What Makes a Nanobody Fit a DUF4258 Domain

What should a binder do with a tryptophan that sits almost at the end of its target's chain, beside a strand rich in greasy side chains and close to several positive charges? The target is a DUF4258 domain-containing protein from a Methanosarcinales archaeon, and the binder is a nanobody, a single antibody domain that reaches out with three loops, CDR1 to CDR3. All structures and outcomes here are calculated, not measured in a laboratory.

Target sequence: MKNPHIKGMESDVIVTLKDPDFIRQSRIDMNVYLFYREIEYNNKNYHMCVVTSKIKRFIITAYITDRIKEGVQIWKK

Starting nanobody: QVQLQESGGGLVQPGGSLRLSCAASGTTDSTVIMGWYRQAPGKERELVASIIGGPITSYAESVEGRFTISRDNVKNTLYLQMNSLKPEDTAMYYCRDLFSGSWGQGTQVTVSS

The two are predicted to dock like this:
């Protein structure tokens, strides 16, 4: 799944990894962690989600979403 | 444009401890994914430990339970605490900013009786 805004969003990716609101571990792949940080756009609340892996590429993808994927919450601010 | 400088290596007896440091300078706001690698003579460089943001850490099986990666975001410094050192840990240790791909110059760790 390609996020059309990932170019030009490098600072949002960095801030989300540095100061997330919460982190969930994927139930499908225990090496995958999803970093979520709340953002506001056009008076609506969204989340920046940065998908990371403990192995290989480290950052798999990043996108803005209004839905939080199911997972195990392993950390919260 | 991240510059990395390791320190803290040296000669230590088996069972001893060392703490490696990696000072980051330049565009340090981007140092959010960091890792320690090591390379022994005649071997490929291998990932030893990594940290994603603050709380997500990972370790090579050979060092888990003995090594601890951590970082100080105020000082922009990455650490590797190495306990219960073994001769097999002898290597050049490198810091890497995994977001930018930048490497440090390395610091030698030698574990020898």
């Amino acid at each position: 799944m390609k996020n059309p805004h990932i170019k030009g969003m490098e600072s949002d990716v960095i801030v989300t990894l540095k100061d997330p609101d919460f982190i969930r571990q994927s139930r499908i792949d225990m090496n995958v962690y999803l970093f979520y940080r709340e953002i506001e756009y056009n008076n609506k609340n969204y989340h920046m989600c940065v998908v990371t892996s403990k192995i290989k590429r480290f950052i798999i993808t990043a996108y803005i979403t209004d839905r939080i994927k199911e997972g195990v919450q392993i950390w919260k601010k | 444009q991240v510059q990395l400088q390791e320190s803290g290596g040296g000669l230590v007896q088996p069972g001893g401890s060392l703490r490696l440091s990696c000072a980051a300078s330049g565009t340090t706001d981007s140092t959010v994914i960091m890792g320690w690698y090591r390379q022994a003579p005649g071997k490929e460089r291998e990932l030893v430990a990594s940290i994603i943001g603050g709380p997500i850490t990972s370790y090579a099986e050979s060092v888990e339970g003995r090594f601890t990666i951590s970082r100080d975001n105020v000082k922009n410094t990455l650490y590797l605490q190495m306990n219960s050192l073994k001769p097999e840990d002898t290597a050049m240790y490198y810091c890497r900013d995994l977001f930018s791909g930048s490497w440090g110059q390395g610091t030698q760790v030698t574990v020898s009786s």

Numbering runs straight along each chain. The tryptophan is the target's W75. In the starting model, the binder's P55 and I56, in CDR2, cover the target's I23 near it, and P55 also touches W75 itself. I52 lies on the target's F35, while CDR1 and CDR3 cover I14, L17, F58 and I59. The binder's D29 pairs with the target's K18. This start is the first baseline; a variant replaces it only if it is predicted to do better.

1. Q: The binder's L98, in CDR3, rests on the target's F58. What happens when the mutation L98F puts an aromatic ring there?

A: The variant is expected to bind about as well as the baseline, which stays as it is. F98 still rests on F58, and the binder's I52 now reaches F58 too. Leucine and phenylalanine are both greasy, so either probably suits this aromatic neighbor.

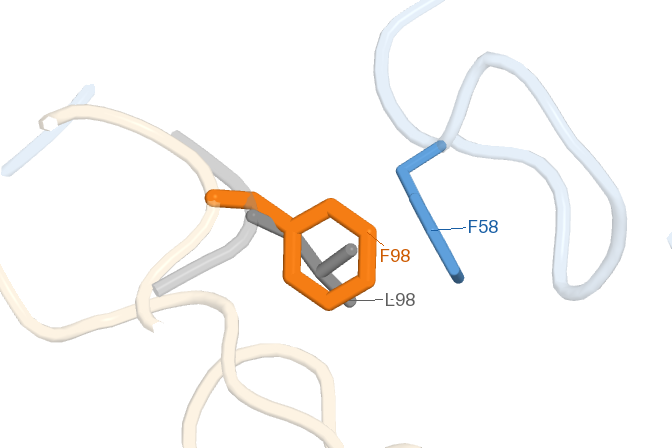
Close-up of L98F beside the target's F58, with the old side chain gray, the new one orange and the target blue. Dashes in these pictures mark polar contacts in a single prediction; a bond that most other predictions lack is treated as absent in the text.

2. Q: In CDR1, the binder's D29 forms a salt bridge with the target's K18. What does the mutation D29S cost, since serine has no charge?

A: Little changes: the variant is predicted to hold the complex about as firmly as the baseline, and D29 stays. S29 contacts K18 through a hydrogen bond from its own backbone. That bond may make up for the lost charge pair.

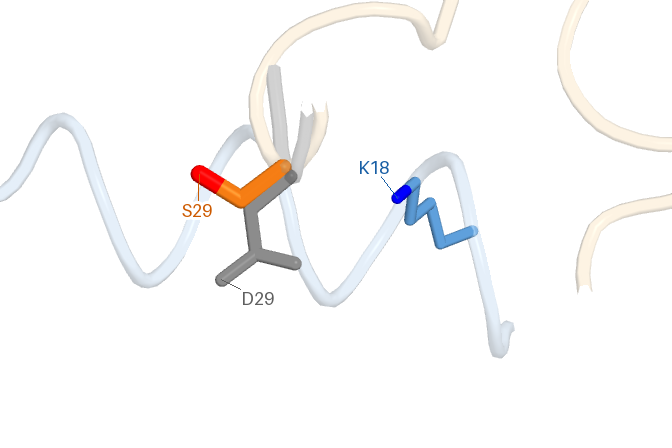
Close-up of D29S and the target's K18.

3. Q: Three mutations come together: I33F in CDR1, with I52T and S58N in CDR2. In the baseline, I33 lies on the target's L17, F58 and I59, I52 on F35 and T52, and S58 on K54. Can the site take all three?

A: The variant is expected to be a far weaker binder, so the baseline is kept. The model finds no placement it can trust, so the new contacts cannot be read. One plausible factor is that threonine is more polar than isoleucine and suits F35 less well, but the trial does not separate the three changes.

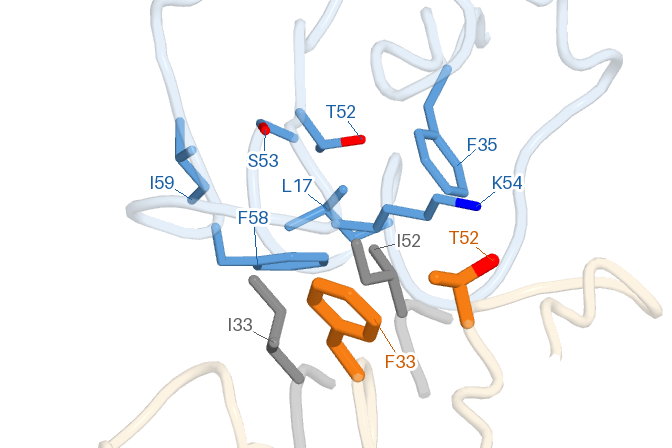
Close-up of I52T and I33F near the target's L17, F35, T52, S53, K54, F58 and I59.

4. Q: The next variant combines D29Q and I33F in CDR1 with G53V in CDR2. D29 holds its salt bridge to the target's K18, I33 covers L17, F58 and I59, and G53 only grazes L17. How does the complex respond?

A: It is predicted to be strongly destabilized, and the baseline carries on unchanged. Again no reliable pose emerges. Phenylalanine and valine are both bulkier than the residues they replace, so crowding is a possible cause, though no single mutation can be blamed.

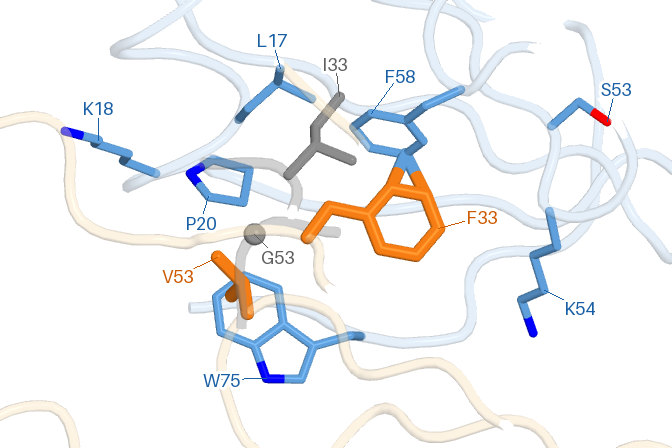
Close-up of I33F and G53V near the target's L17, K18, P20, S53, K54, F58 and W75.

5. Q: Now P55V in CDR2 joins L98F and F99L in CDR3. P55 touches the target's I23 and W75, L98 lies on F58, and F99 covers I14 and I59. What does this trio do?

A: This variant is expected to be a stronger binder, and all three mutations pass into the new baseline. V55 keeps I23 and W75, F98 keeps F58, and I52 gains contact with F58, while L99 only brushes I14 and I59. The contacts do not fully explain the improvement. L98F alone makes little difference, so the benefit probably depends on the other changes or on the combination.

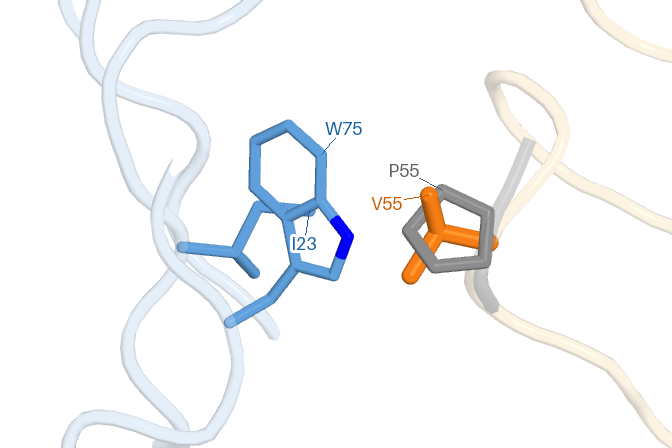
Close-up of P55V beside the target's I23 and W75.

6. Q: From the new baseline, S30P in CDR1, T57F in CDR2 and F98Y in CDR3 are made together. S30 just reaches the target's I14, T57 just reaches K54, and F98 rests on F58. Is more surface an advantage?

A: The model says no: the variant is predicted to destabilize the complex badly, and the baseline stands. Yet P30 lies against K18, F57 still skims K54, Y98 stays on F58, and V55 adds contact with F35. Nothing in these contacts accounts for so large a loss, and the three mutations cannot be told apart.

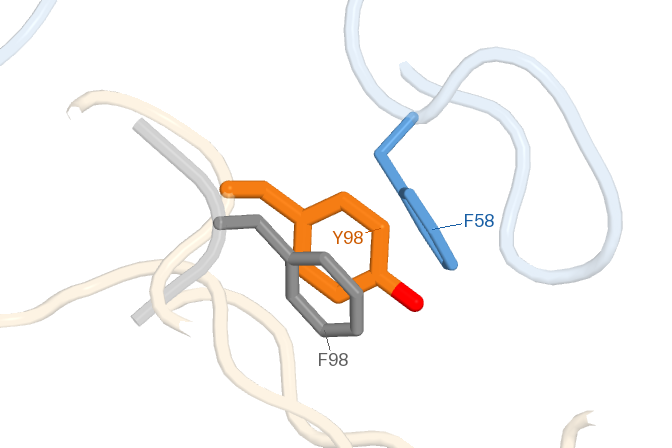
Close-up of F98Y beside the target's F58.

7. Q: Three CDR2 mutations follow: S50K, I52D and S58Q. S50 touches the target's F58, I52 covers F35, T52 and F58, and S58 lies on K54. What do two new charges do here?

A: The variant is expected to bind far more weakly, so none of the three is kept. The predicted pose is too uncertain to interpret. A charged aspartate is a poor partner for F35 and F58, which may be part of the reason, but the mutations are not tested apart.

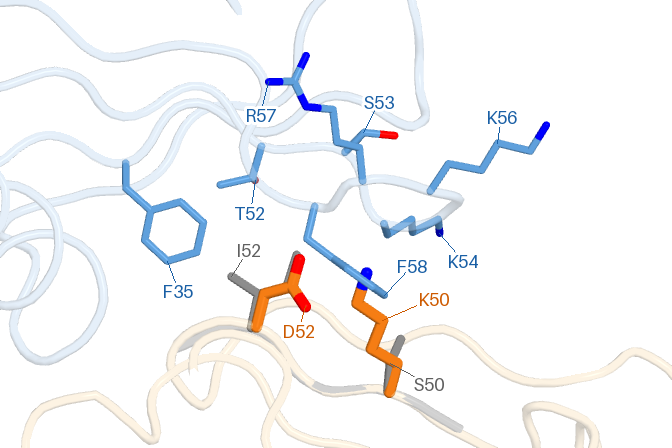
Close-up of I52D and S50K, with the variant laid onto the earlier design's pose, near the target's F35, T52, S53, K54, K56, R57 and F58.

8. Q: L99, in CDR3, makes only light contact with the target's I14 and I59. Does it matter if the mutation L99S makes this position small and polar?

A: It matters a great deal: the complex is predicted to be far less stable, and L99 remains in the baseline. S99 has no lasting contact with the target. Serine offers little to two isoleucines, which fits the direction of the change, although such light contacts do not explain its size.

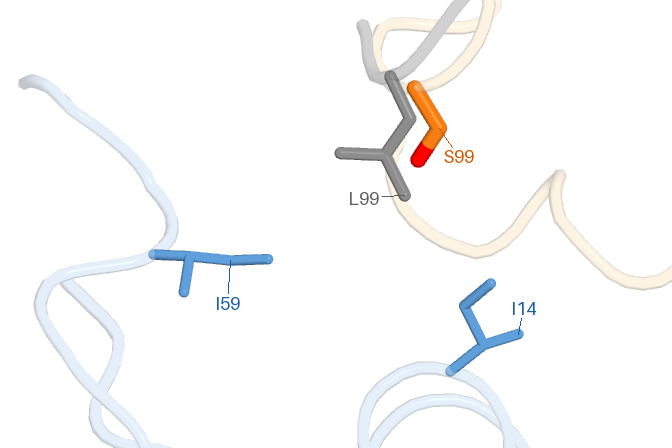
Close-up of L99S near the target's I14 and I59.

9. Q: In CDR2, G53A and V55Y are paired with F98P in CDR3. G53 brushes the target's L17 and F35, V55 lies on I23 and W75, and F98 rests on F58. Does the site accept this exchange?

A: Not according to the prediction, which makes this a much weaker binder than the baseline. The baseline is retained. The model cannot place the variant with confidence. Proline has no aromatic ring to set against F58, a possible handicap, but the three changes remain entangled.

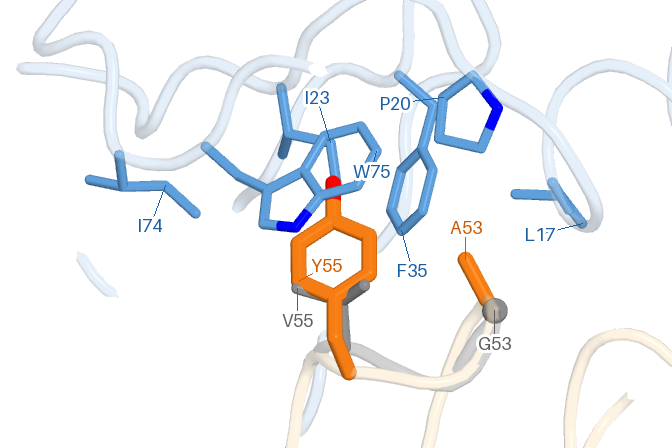
Close-up of V55Y and G53A, with the variant laid onto the earlier design's pose, near the target's L17, P20, I23, F35, I74 and W75.

10. Q: D29Y in CDR1 is combined with I52R and S58V in CDR2. D29 forms the salt bridge with the target's K18, I52 covers F35, T52 and F58, and S58 lies on K54. What follows when a negative charge leaves and a positive one arrives?

A: A heavy loss of predicted stability follows, and the baseline does not move. No dependable pose is found. The target already shows positive charge here at K18 and K54, so adding arginine and removing aspartate may increase repulsion. Which mutation matters most is unknown.

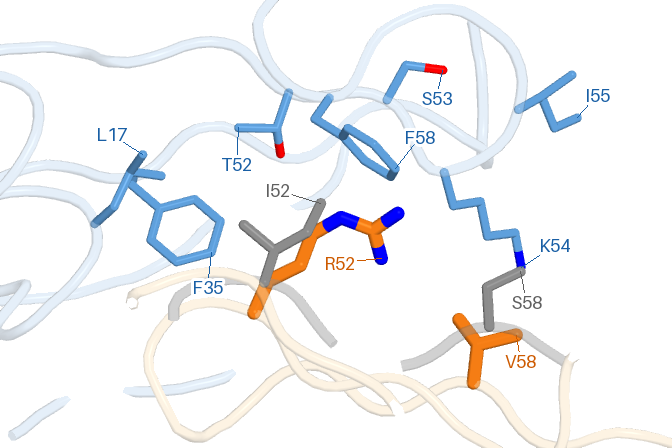
Close-up of I52R and S58V near the target's L17, F35, T52, S53, K54, I55 and F58.

11. Q: The binder's I56, in CDR2, covers the target's Y33, F35 and K54. Could the single mutation I56E do better by offering K54 a negative charge?

A: It is expected to be a far weaker binder, so I56 stays. The model loses confidence in how the two proteins meet. Placing a charge against the greasy faces of Y33 and F35 probably costs more than any attraction to K54 returns.

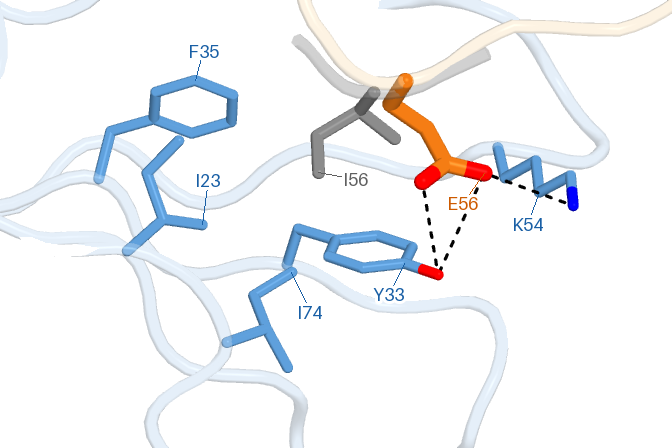
Close-up of I56E near the target's I23, Y33, F35, K54 and I74.

12. Q: Larger rings enter with I33W in CDR1 and V55Y in CDR2, while F98H changes CDR3. I33 touches the target's L17, F58 and I59, V55 touches I23 and W75, and F98 rests on F58. What is the balance?

A: The variant is predicted to destabilize the complex, though less drastically than some others, and the baseline holds. Y55 gains much: its side chain hydrogen-bonds to the backbone of K18 and also touches K18, P20, I23, F35 and W75. V32 adds I14, and the backbone of T57 bonds to K54. But W33 keeps only F58, H98 finds no steady partner, D29 loses its salt bridge with K18, and S50 leaves F58. These losses of greasy contact and charge pairing may outweigh the gains.

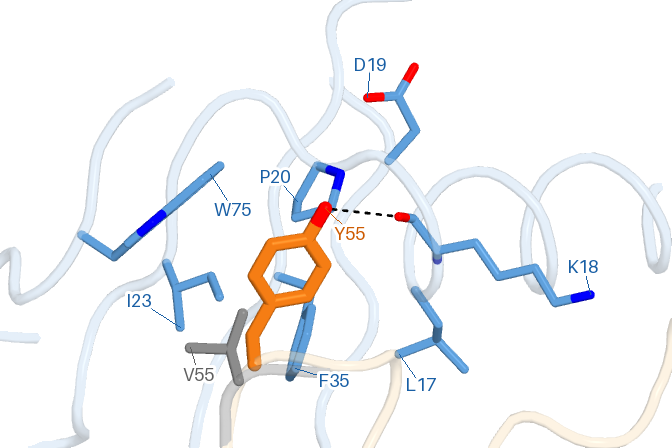
Close-up of V55Y near the target's L17, K18, D19, P20, I23, F35 and W75.

13. Q: The binder's S58, in CDR2, lies on the target's K54. What does a negative charge do at this spot, with the single mutation S58D?

A: The variant is expected to be a far stronger binder, and D58 enters the baseline. It stays against K54 and forms a salt bridge with the target's R57. Around it, I33 and L47 settle on R57 and V32 reaches I14, while D29 gives up its salt bridge with K18, I33 leaves I59 and S50 leaves F58. An acid facing two positive residues is the likeliest reason.

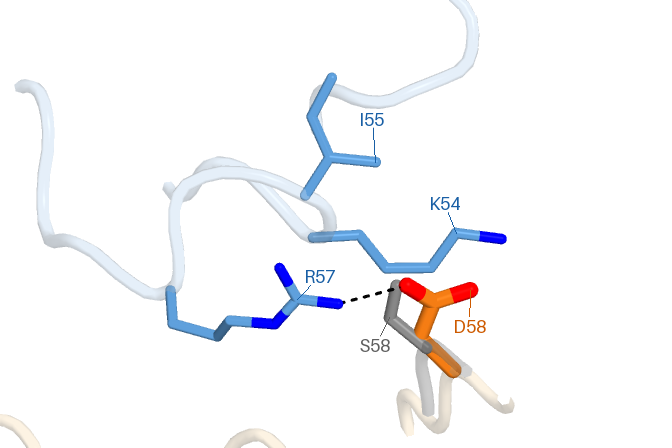
Close-up of S58D near the target's K54, I55 and R57.

14. Q: With D58 in place, D29Y, V55A and F98L are tried together. D29 now bonds to the target's K18 through its backbone, V55 lies on I23 and W75, and F98 rests on R57. Does this trimming and swapping help?

A: The complex is predicted to become much less stable, so the baseline is unchanged. Y29 moves onto I14, A55 only skims I23, and L98 still covers R57. Losing the acid near K18 may contribute, as may the shorter side chain at 55, but the trial cannot divide the blame.

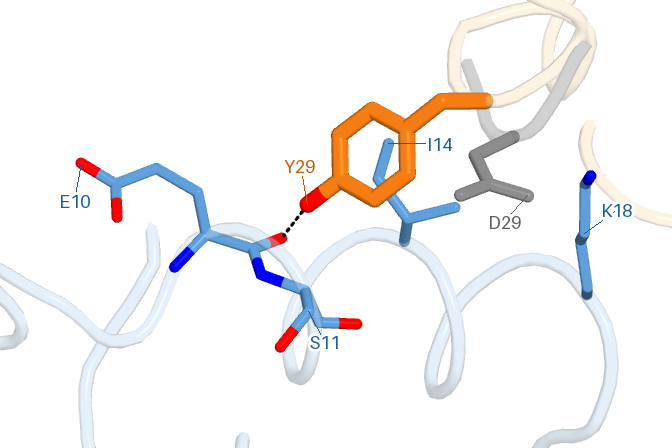
Close-up of D29Y near the target's E10, S11, I14 and K18.

15. Q: Three neighbors in CDR2 change at once: G54P, V55A and I56V. G54 just touches the target's L17, V55 lies on I23 and W75, and I56 covers I23, Y33, F35 and K54. Can the loop share its work differently?

A: It appears so: the variant is expected to be a stronger binder, and all three mutations join the baseline. P54 covers P20, I23 and W75, A55 keeps W75, and V56 holds all four of the old partners of I56. The binder's R71 also no longer sits close to K18, a like charge. Greasy cover from P54 may make up for the smaller A55, though the trio is not separated.

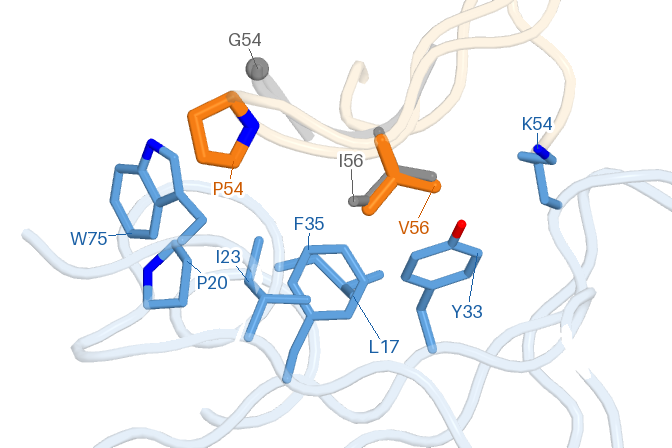
Close-up of I56V and G54P near the target's L17, P20, I23, Y33, F35, K54 and W75.

16. Q: The binder's S50, in CDR2, hydrogen-bonds to the target's R57 and lies against it. What if the mutation S50L trades that polar contact for a greasy one?

A: The variant is predicted to be a far weaker binder, and S50 is retained. L50 turns to K54 and F58, I33 gains I59, the backbone of T57 bonds to K54, and D58 forms a salt bridge with K54. Meanwhile V32 loses I14, and both I33 and L47 lose R57. Leucine cannot hydrogen-bond to R57 through its side chain, which probably weakens the hold on that residue.

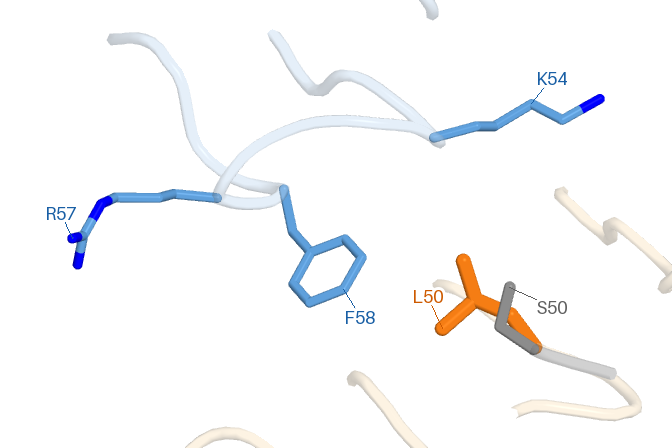
Close-up of S50L near the target's K54, R57 and F58.

The best design overall is therefore the baseline that carries P54, A55, V56, D58, F98 and L99. It is expected to bind far more strongly than the start, and its modelled pose is confident.

Final nanobody: QVQLQESGGGLVQPGGSLRLSCAASGTTDSTVIMGWYRQAPGKERELVASIIGPAVTDYAESVEGRFTISRDNVKNTLYLQMNSLKPEDTAMYYCRDFLSGSWGQGTQVTVSS

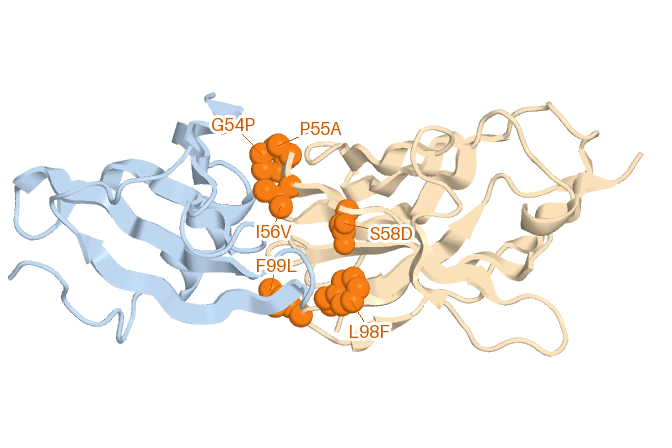
The whole final complex, with the target pale blue, the binder pale orange and the side chains that differ from the start shown as orange spheres.

So what does this target want from a binder? The predictions favor matching its two characters, greasy and positive, each with its own kind of side chain. The clearest lesson is at binder position 58, where an acid faces the target's K54 and R57. Beside it, position 50 favors a small polar residue that can bond to R57; leucine there is costly.

The target's I23, Y33, F35 and W75 call for compact, greasy residues from CDR2. Position 56 suits isoleucine or valine, and glutamate alone is strongly disfavored. Proline at 54 with alanine at 55 looks favorable, but only as part of a trio. Isoleucine at 52 is the safer choice, since threonine, aspartate and arginine all appear in failing groups, though never alone.

In CDR3, position 99 needs a greasy residue rather than serine, even where its contact is light. Position 98 accepts leucine or phenylalanine about equally in the one direct comparison. In CDR1, isoleucine at 33 is worth keeping, because phenylalanine and tryptophan occur only in weaker combinations. Position 29 tolerates serine in the starting design, while tyrosine appears only in groups that fare badly.

What the predictions advise against, then, is charge pressed onto the greasy strand, extra positive charge near K18, K54 and R57, and several bulky changes at once. Where mutations arrive together, the lesson is a lead to test singly, not a settled rule.